# Nanobody design review: Plasmid stabilization system

The target is the Plasmid stabilization system protein from Euryarchaeota.

Target sequence: MTWEIILTPGAERDLKNLPKADGKRIVDELTGLANEPYPRSCVKKLKGHKSMPLYSYRVGQYRIIMTIEDNVMVLFIIEIGGRGKIYRKY

Starting nanobody, numbered sequentially along the chain: EVQLVESGGGLVQPGRSLTLSCAASGFTVSNSAAGWYRQAPGKQRELVAAIYDSGTDYADSVKGRFTISRDNAKNSIYLQMNSLRPEDTALYYCAKLVVIRMRSYPLYKVSYWGQGTQVTVSS

Here is the predicted structure of the unmutated complex.
């Protein structure tokens, strides 16, 4: 059982704007998350988004914001950014 | 405890066919993305074919000659190789994949590798 990862165009742009090593690390971590049977247990649910639940996954100084679609086993990556920027926005 | 065991490699003449098999354990092939990679001497390992729920993908150099498939009853992945050429000579690896989609092009990340089976195409 393996989850698929889909990056929105914005998240793809975020990833490409990072240093190459950081981008590789994030892709490797997301690959590991996609191999978890229950990725939900590895991420933090963000408060205040009841109509569209959002989750945060930490990779070093970065936060990856996603939705989790259990019915189709997809992790939708919405945004990738530094923790200060993400904390203020989410 | 994910394991991938390749078989079916060997020495064949140019123009002949060969079928590679990959027996999977520790996961169900029907619910997972999988693929075949190859590594020729002095070259980097390259994707040959991938299969996932929404499709298949092939390297340009093998399109029309190779076919990837799954057999859910045997929990196995196959690579049918037709019209073999000397440049197809390589160590072939079965792989369990994670598919990362970006703007219509998938990125394949290998989660688990098999140990490889040698295919040699020579007169």
């Amino acid at each position: 059982m393996t989850w698929e990862i889909i990056l929105t165009p914005g998240a793809e742009r975020d990833l490409k704007n990072l240093p190459k090593a950081d981008g590789k690390r994030i892709v490797d971590e997301l690959t590991g998350l996609a191999n978890e049977p229950y990725p939900r247990s590895c991420v933090k649910k963000l408060k205040g988004h009841k109509s569209m639940p959002l989750y945060s996954y930490r990779v070093g100084q970065y936060r990856i914001i996603m939705t989790i679609e259990d019915n189709v086993m997809v992790l939708f990556i919405i945004e990738i950014g530094g923790r200060g920027k993400i904390y203020r926005k989410y | 405890e994910v394991q991938l065991v390749e078989s079916g490699g060997g020495l064949v003449q140019p123009g002949r066919s060969l079928t590679l098999s990959c027996a999977a354990s520790g996961f169900t092939v029907s619910n997972s993305a999988a693929g075949w990679y190859r590594q020729a001497p002095g070259k980097q390992r390259e994707l040959v074919a991938a299969i996932y729920d929404s499709g298949t993908d092939y390297a340009d150099s093998v399109k029309g000659r190779f076919t990837i498939s799954r057999d859910n009853a045997k929990n196995s992945i196959y690579l049918q190789m037709n019209s073999l050429r000397p440049e197809d000579t390589a160590l072939y690896y079965c792989a369990k994949l994670v598919v990362i989609r970006m703007r219509s092009y998938p990125l394949y990340k290998v989660s688990y590798w098999g140990q490889g089976t040698q295919v040699t195409v020579s007169s």

All structures and binding outcomes here are computed predictions, and none has been measured.

1. K109S shortens the binder's CDR3 Lys109, which lies against target Val27 and Thr31 and forms a salt bridge with Asp28. Following this mutation, the nanobody is predicted to bind more tightly, and it becomes the running best. Ser109 touches and hydrogen-bonds to target Thr31, while binder Ser104 gains a hydrogen bond to target Lys16. A compact hydroxyl may suit this helix better than a flexible, charged chain.

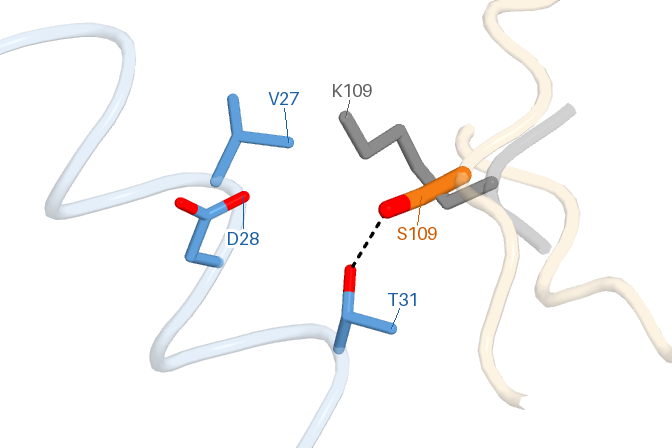
K109S beside target Val27, Asp28 and Thr31, with the old side chain gray, the new one orange and target residues blue. Dashes in these pictures mark polar contacts in a single prediction; some don't hold up in repeat predictions, and the text doesn't count them.

2. N31W/I100L changes CDR1 Asn31, which touches target Met1, and CDR3 Ile100, which touches target Ile5. The computed call is strongly unfavorable. Both contacts persist and Leu100 also reaches target Leu7, but binder Arg103 leaves target Pro9. These small shifts hardly explain so large a loss.

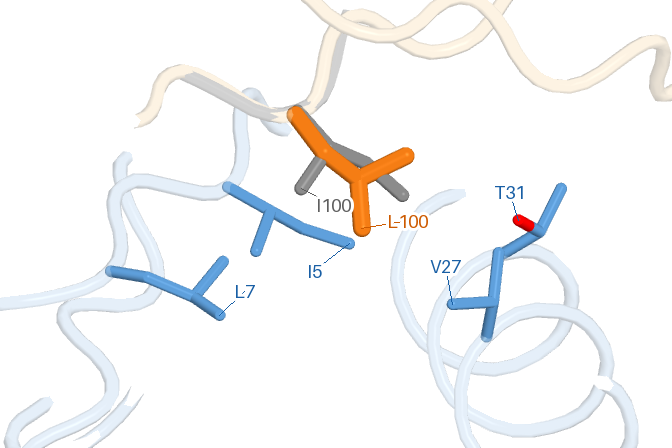
I100L with target Ile5, Leu7, Val27 and Thr31.

3. I100W/R101H replaces Ile100, against target Ile5, and Arg101, which salt-bridges target Glu4, rests on Ile6 and pairs its backbone with Ile5 and Leu7. The predicted effect on binding is essentially null. Trp100 adds target Leu7, Val27 and Leu30, and His101 keeps the backbone pairing and hydrogen-bonds to Glu4. The extra packing may offset losing the salt bridge and binder Ser104's bonds to target Glu12 and Lys16.

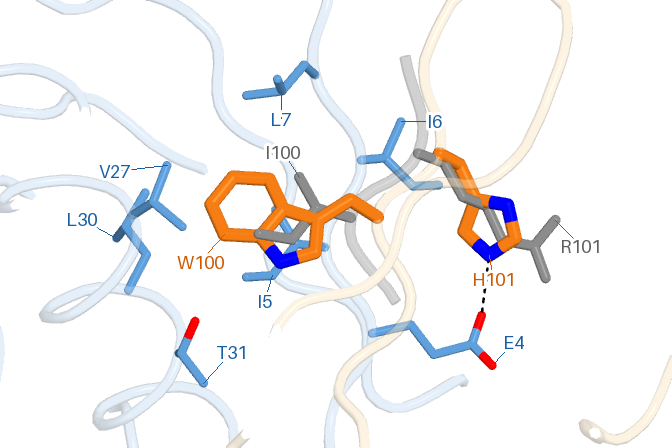
I100W/R101H with target Glu4 through Leu7, Val27 and Leu30.

4. T28S/S32N/M102L alters Thr28, which has no lasting target contact, Ser32, hydrogen-bonded to target Thr2, and Met102, against target Leu7 and Glu12. Taken together, these appear to disfavor modelled binding. Asn32 adds a bond to Thr2's backbone and Leu102 keeps methionine's partners. Binder Ser104 loses its hydrogen bonds, which may contribute, but no single mutation can be blamed.

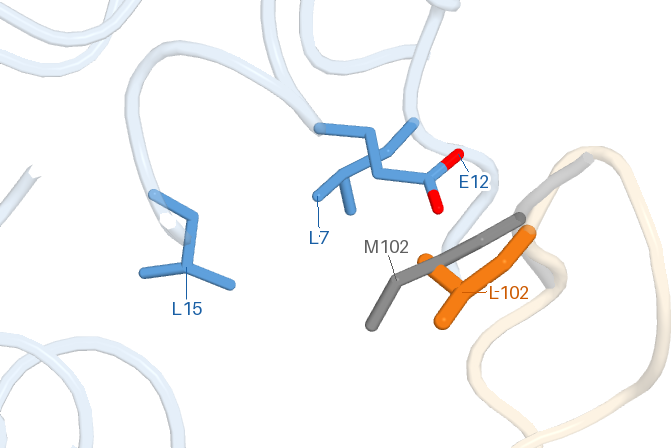
M102L with target Leu7, Glu12 and Leu15.

5. V99R/M102Y replaces Val99, backbone-paired with target Ile5, and Met102, beside target Leu7 and Glu12. Much weaker binding is computed. The old contacts remain, and salt bridges join binder Arg99 to target Glu4 and binder Arg103 to target Glu12. However, Arg103's backbone bond to Glu12 disappears, as do binder Ser104's bonds. The bulkier side chains may displace the loop at a cost the new charge pairs cannot repay.

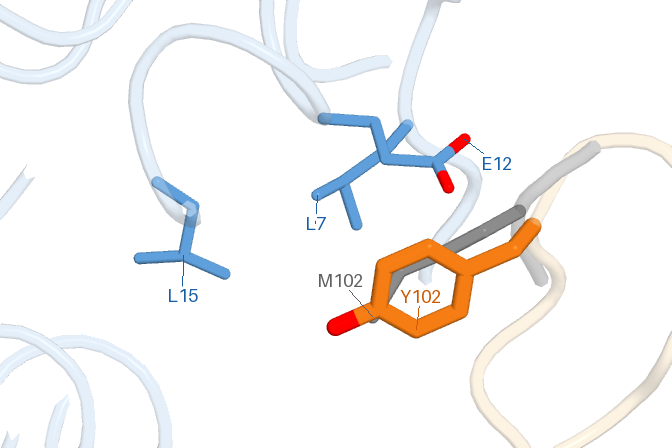
M102Y with target Leu7, Glu12 and Leu15.

6. V99A/S104Y trims Val99, paired with target Ile5, and enlarges Ser104, bonded to target Glu12 and Lys16. Carrying both, the binder is greatly impaired in predicted binding. Ala99 keeps the pairing and touches target Glu4, but Tyr104 only grazes Glu12, and binder Asn31 leaves target Met1. Alanine's lower strand preference or tyrosine's bulk could be responsible.

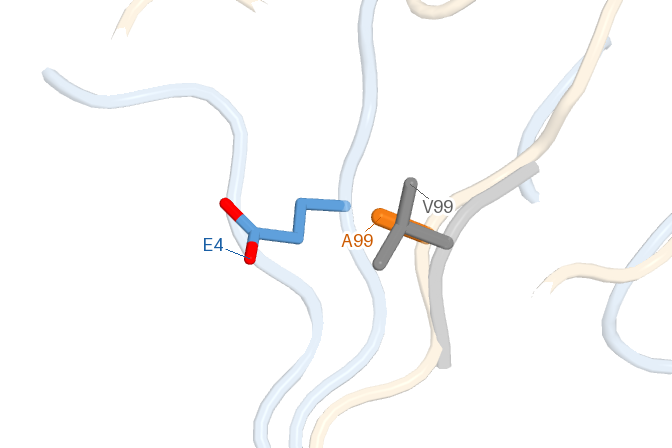
V99A with target Glu4.

7. Y112F removes the hydroxyl from Tyr112, which brushes target Asn35. This variant is expected to bind about as tightly as the running best. Phe112 stays just as peripheral, so the hydroxyl seems dispensable, although binder Asn31 and Arg103 lose their respective contacts with target Met1 and Pro9.

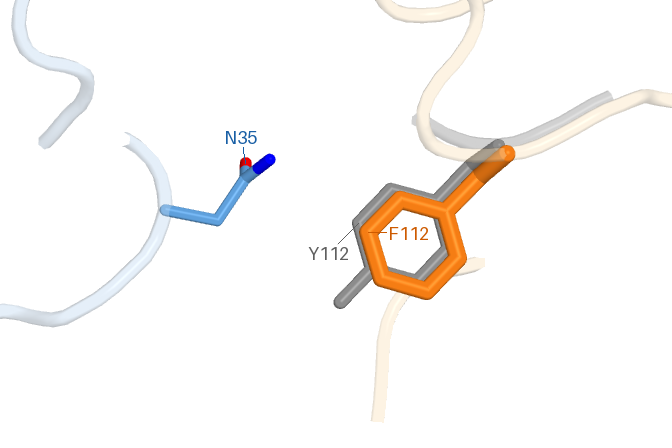
Y112F with target Asn35.

8. L97I/S111R changes Leu97, which skims target Thr2, and Ser111, hydrogen-bonded to target Asn35. The computed call is neutral. Ile97 remains marginal, while binder Arg111 and Tyr112 both lean on Asn35, perhaps compensating for the lost hydrogen bond.

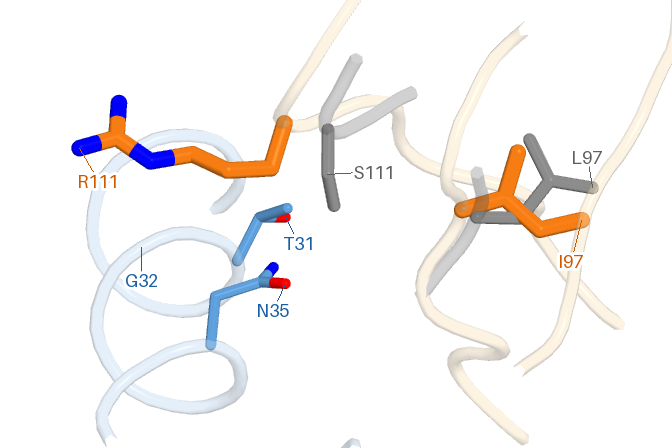
L97I/S111R with target Thr31, Gly32 and Asn35.

9. N31T/S32N/M102L replaces Asn31, against target Met1, Ser32, bonded to target Thr2, and Met102, against target Leu7 and Glu12. The predicted effect is unfavorable. Asn32 and Leu102 retain those partners, but binder Thr31 scarcely reaches Met1 and Thr2. Binder Ser104 loses its bonds as in variant 4, suggesting a cost from the shared mutations.

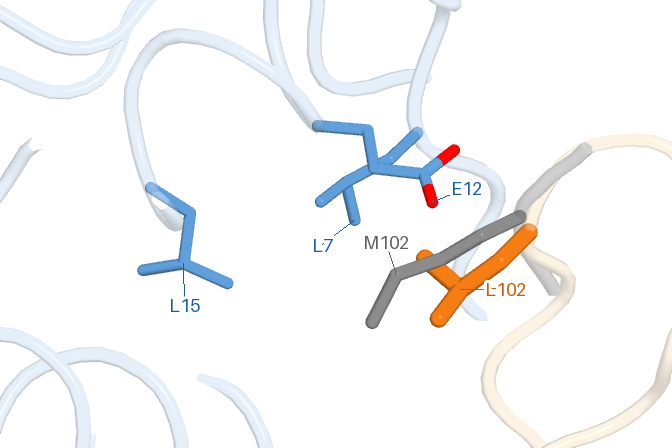
M102L with target Leu7, Glu12 and Leu15.

10. Y108W enlarges Tyr108, which makes no consistent target contact. On its own, it appears to disfavor modelled binding. Trp108 also finds no partner, while bonds from binder Ser32 to target Thr2 and binder Ser104 to target Lys16 are lost. The effect is probably indirect, through loop shape.

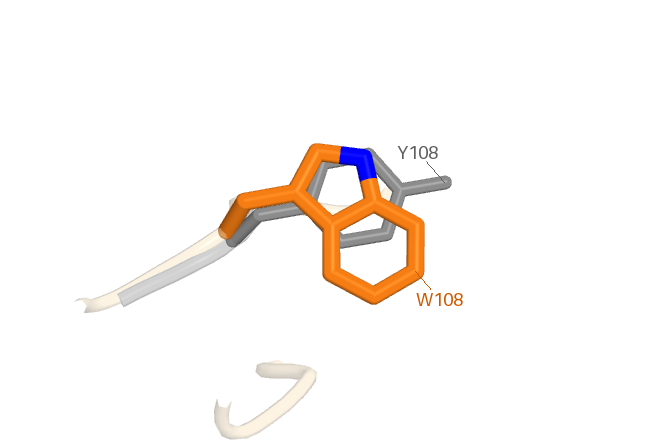
Y108W, with no target residue close enough to draw.

11. G55R/M102L/S104N changes CDR2 Gly55, which lacks a stable target contact, Met102, against target Leu7 and Glu12, and Ser104, bonded to target Glu12 and Lys16. Tighter binding is computed, and all three join K109S in the running best. Leu102 preserves the packing, while neither Arg55 nor Asn104 holds on to the target. The contacts do not explain the gain, but Ser104's bonds are evidently not essential.

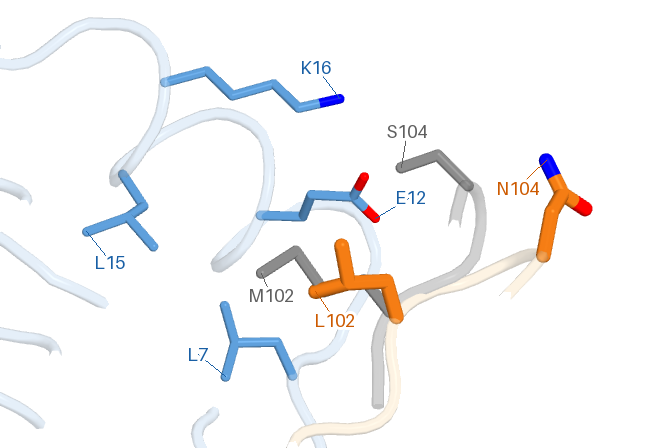
M102L/S104N with target Leu7, Glu12, Leu15 and Lys16.

12. S32N lengthens Ser32, which now only grazes target Thr2. Carrying it, the binder is impaired in predicted binding relative to the running best. Asn32 hydrogen-bonds to Thr2, including its backbone, but binder Arg101 loses packing against target Glu4 and binder Ser111 loses its bond to target Asn35. The local gain may strain the interface elsewhere.

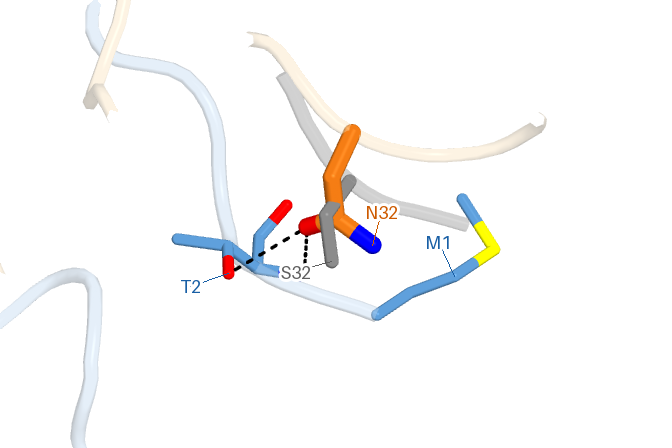
S32N with target Met1 and Thr2.

13. S32N/P106I combines the same change near target Thr2 with replacement of Pro106, which has no settled target contact. The variant is predicted to bind about as tightly as the running best. Asn32 bonds to Thr2 again, now without the losses elsewhere. Ile106 gains no partner, so removing proline may help the loop accommodate Asn32.

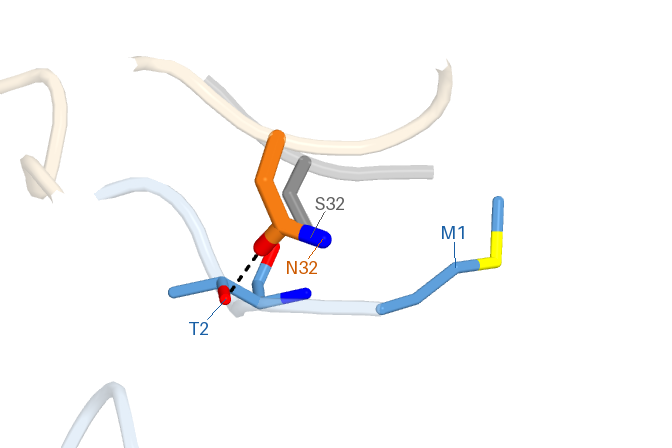
S32N with target Met1 and Thr2.

14. T28S removes a methyl group from Thr28, which has no regular contact with the target. The computed call is neutral. Ser28 makes none either, as fits a position outside the interface.

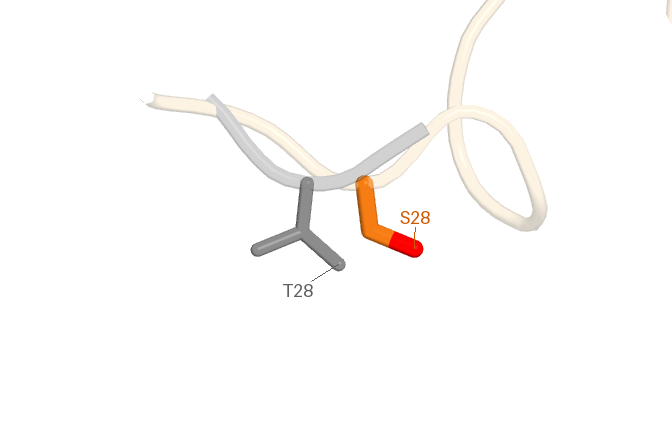
T28S, with no target residue close enough to draw.

15. S32N/D53G/P106I changes Ser32, grazing target Thr2, the unengaged Pro106, and CDR2 Asp53, whose negative charge sits near target Glu4. The predicted effect is favorable, and all three enter the running best. Asn32 bonds to Thr2, while Gly53 and Ile106 have no lasting partners. Binder Tyr52 gains a hydrogen bond to Glu4, though binder Arg101 loses packing there. Only D53G separates this from variant 13, so relief of charge repulsion is a likely reason.

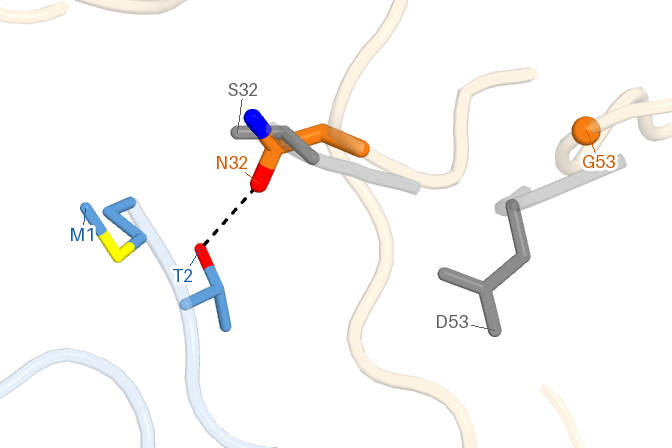
S32N/D53G with target Met1 and Thr2.

16. I100L/S109D replaces Ile100, against target Ile5, and Ser109, bonded to target Thr31. Together they appear to disfavor modelled binding severely. The binder cannot be placed reliably, so its new contacts are unknown. Asp109 might repel target Asp28, though I100L also features in the large loss of variant 2.

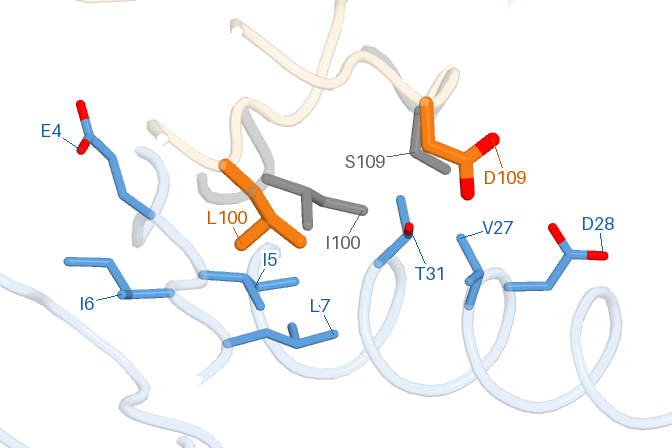
I100L/S109D laid onto the earlier design's pose, with target Ile5, Leu7, Val27, Asp28 and Thr31.

17. V98D/R101Y changes Val98, nestled among target Ile5, Thr31 and Ala34, and Arg101, which pairs with the target strand and salt-bridges its Glu4. Far weaker binding is computed, with no trustworthy bound arrangement. Burying a carboxylate in a largely nonpolar patch and removing the salt bridge are both plausible causes.

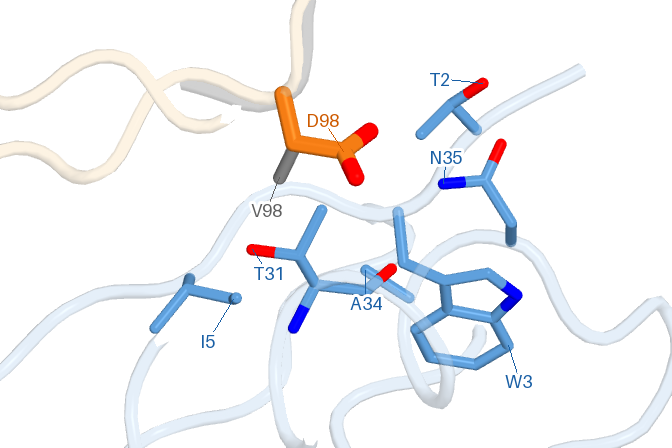
V98D laid onto the earlier design's pose, with target Ile5, Thr31 and Ala34.

18. I100M/Y112K replaces Ile100, against target Ile5, and Tyr112, at the fringe of target Asn35. Carrying both, the binder is greatly impaired in predicted binding. Met100 reaches target Val27 as well as Ile5, but Lys112 has no stable partner and binder Leu102 leaves target Leu7. Losing isoleucine's branching may loosen the strand, though neither mutation is isolated.

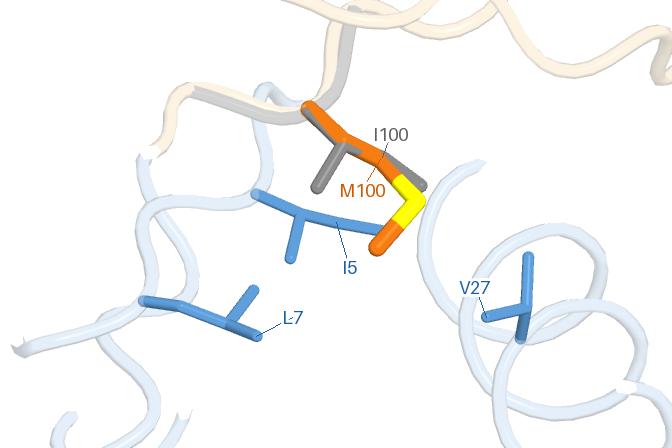
I100M with target Ile5, Leu7 and Val27.

19. Y105G/Y108W changes Tyr105, which brushes target Glu12 and Lys16, and Tyr108, which has no firm target contact. Following these mutations, the binder is predicted to bind more tightly and becomes the running best. Neither new residue engages the target steadily, leaving the gain unexplained by contacts. Since Y108W alone is unfavorable in variant 10, Gly105 or the intervening mutations probably make the difference.

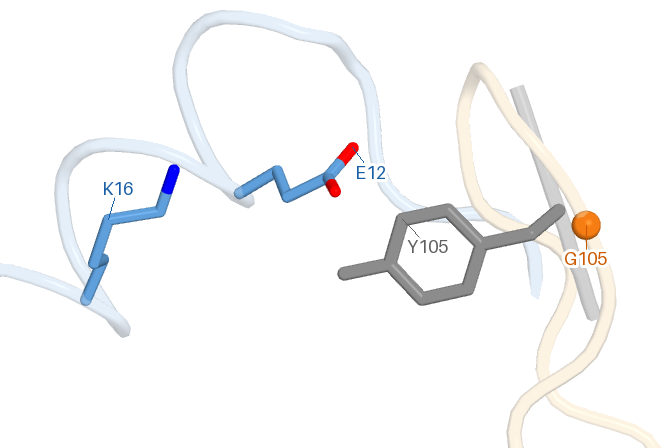
Y105G with target Glu12 and Lys16.

The overall best is variant 19, carrying S32N/D53G/G55R/M102L/S104N/Y105G/P106I/Y108W/K109S. It is predicted to bind far better than the start, with a confidently modelled interface.

Final sequence: EVQLVESGGGLVQPGRSLTLSCAASGFTVSNNAAGWYRQAPGKQRELVAAIYGSRTDYADSVKGRFTISRDNAKNSIYLQMNSLRPEDTALYYCAKLVVIRLRNGILWSVSYWGQGTQVTVSS

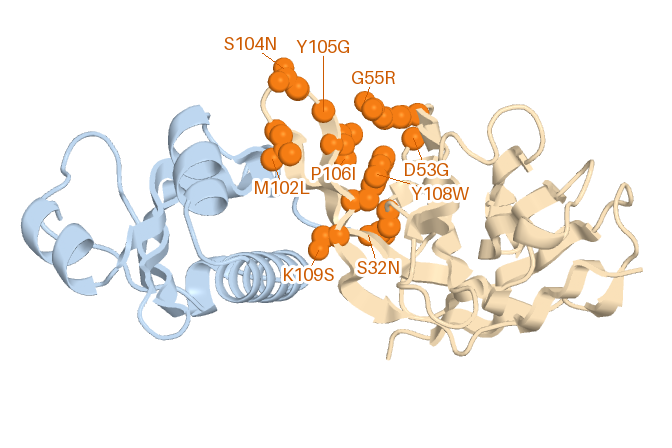
The final complex, with the target pale blue, the binder pale orange and side chains that differ from the start as orange spheres.

The predictions favor a CDR3 that runs along the target's strand, with binder Val99 and Arg101 pairing through their backbones with target Ile5 and, for Arg101, Leu7. Branched aliphatic side chains supply the packing: Val98 against target Ile5, Thr31 and Ala34, Ile100 against target Ile5, Leu102 against target Leu7 and Glu12, and Leu107 against target Val27.

Around this core, they favor polar partners. Target Glu4 takes binder Arg101 and Tyr52, preferably with no acid at binder position 53. Target Thr31 suits a small hydroxyl at binder position 109, target Asn35 bonds to binder Lys96 and Ser111, and target Glu12 bonds to binder Arg103's backbone. Binder Asn32 reaches target Thr2, but its value depends on accompanying mutations.

The predictions argue against variants with acids at binder positions 98 or 109, replacements for Val99, or leucine or methionine at 100, although all of that evidence comes from paired mutations. An added contact does not reliably improve computed binding, and the CDR3 tip at positions 104 to 108 is best varied in combinations, because it seems to matter even where it has little direct contact.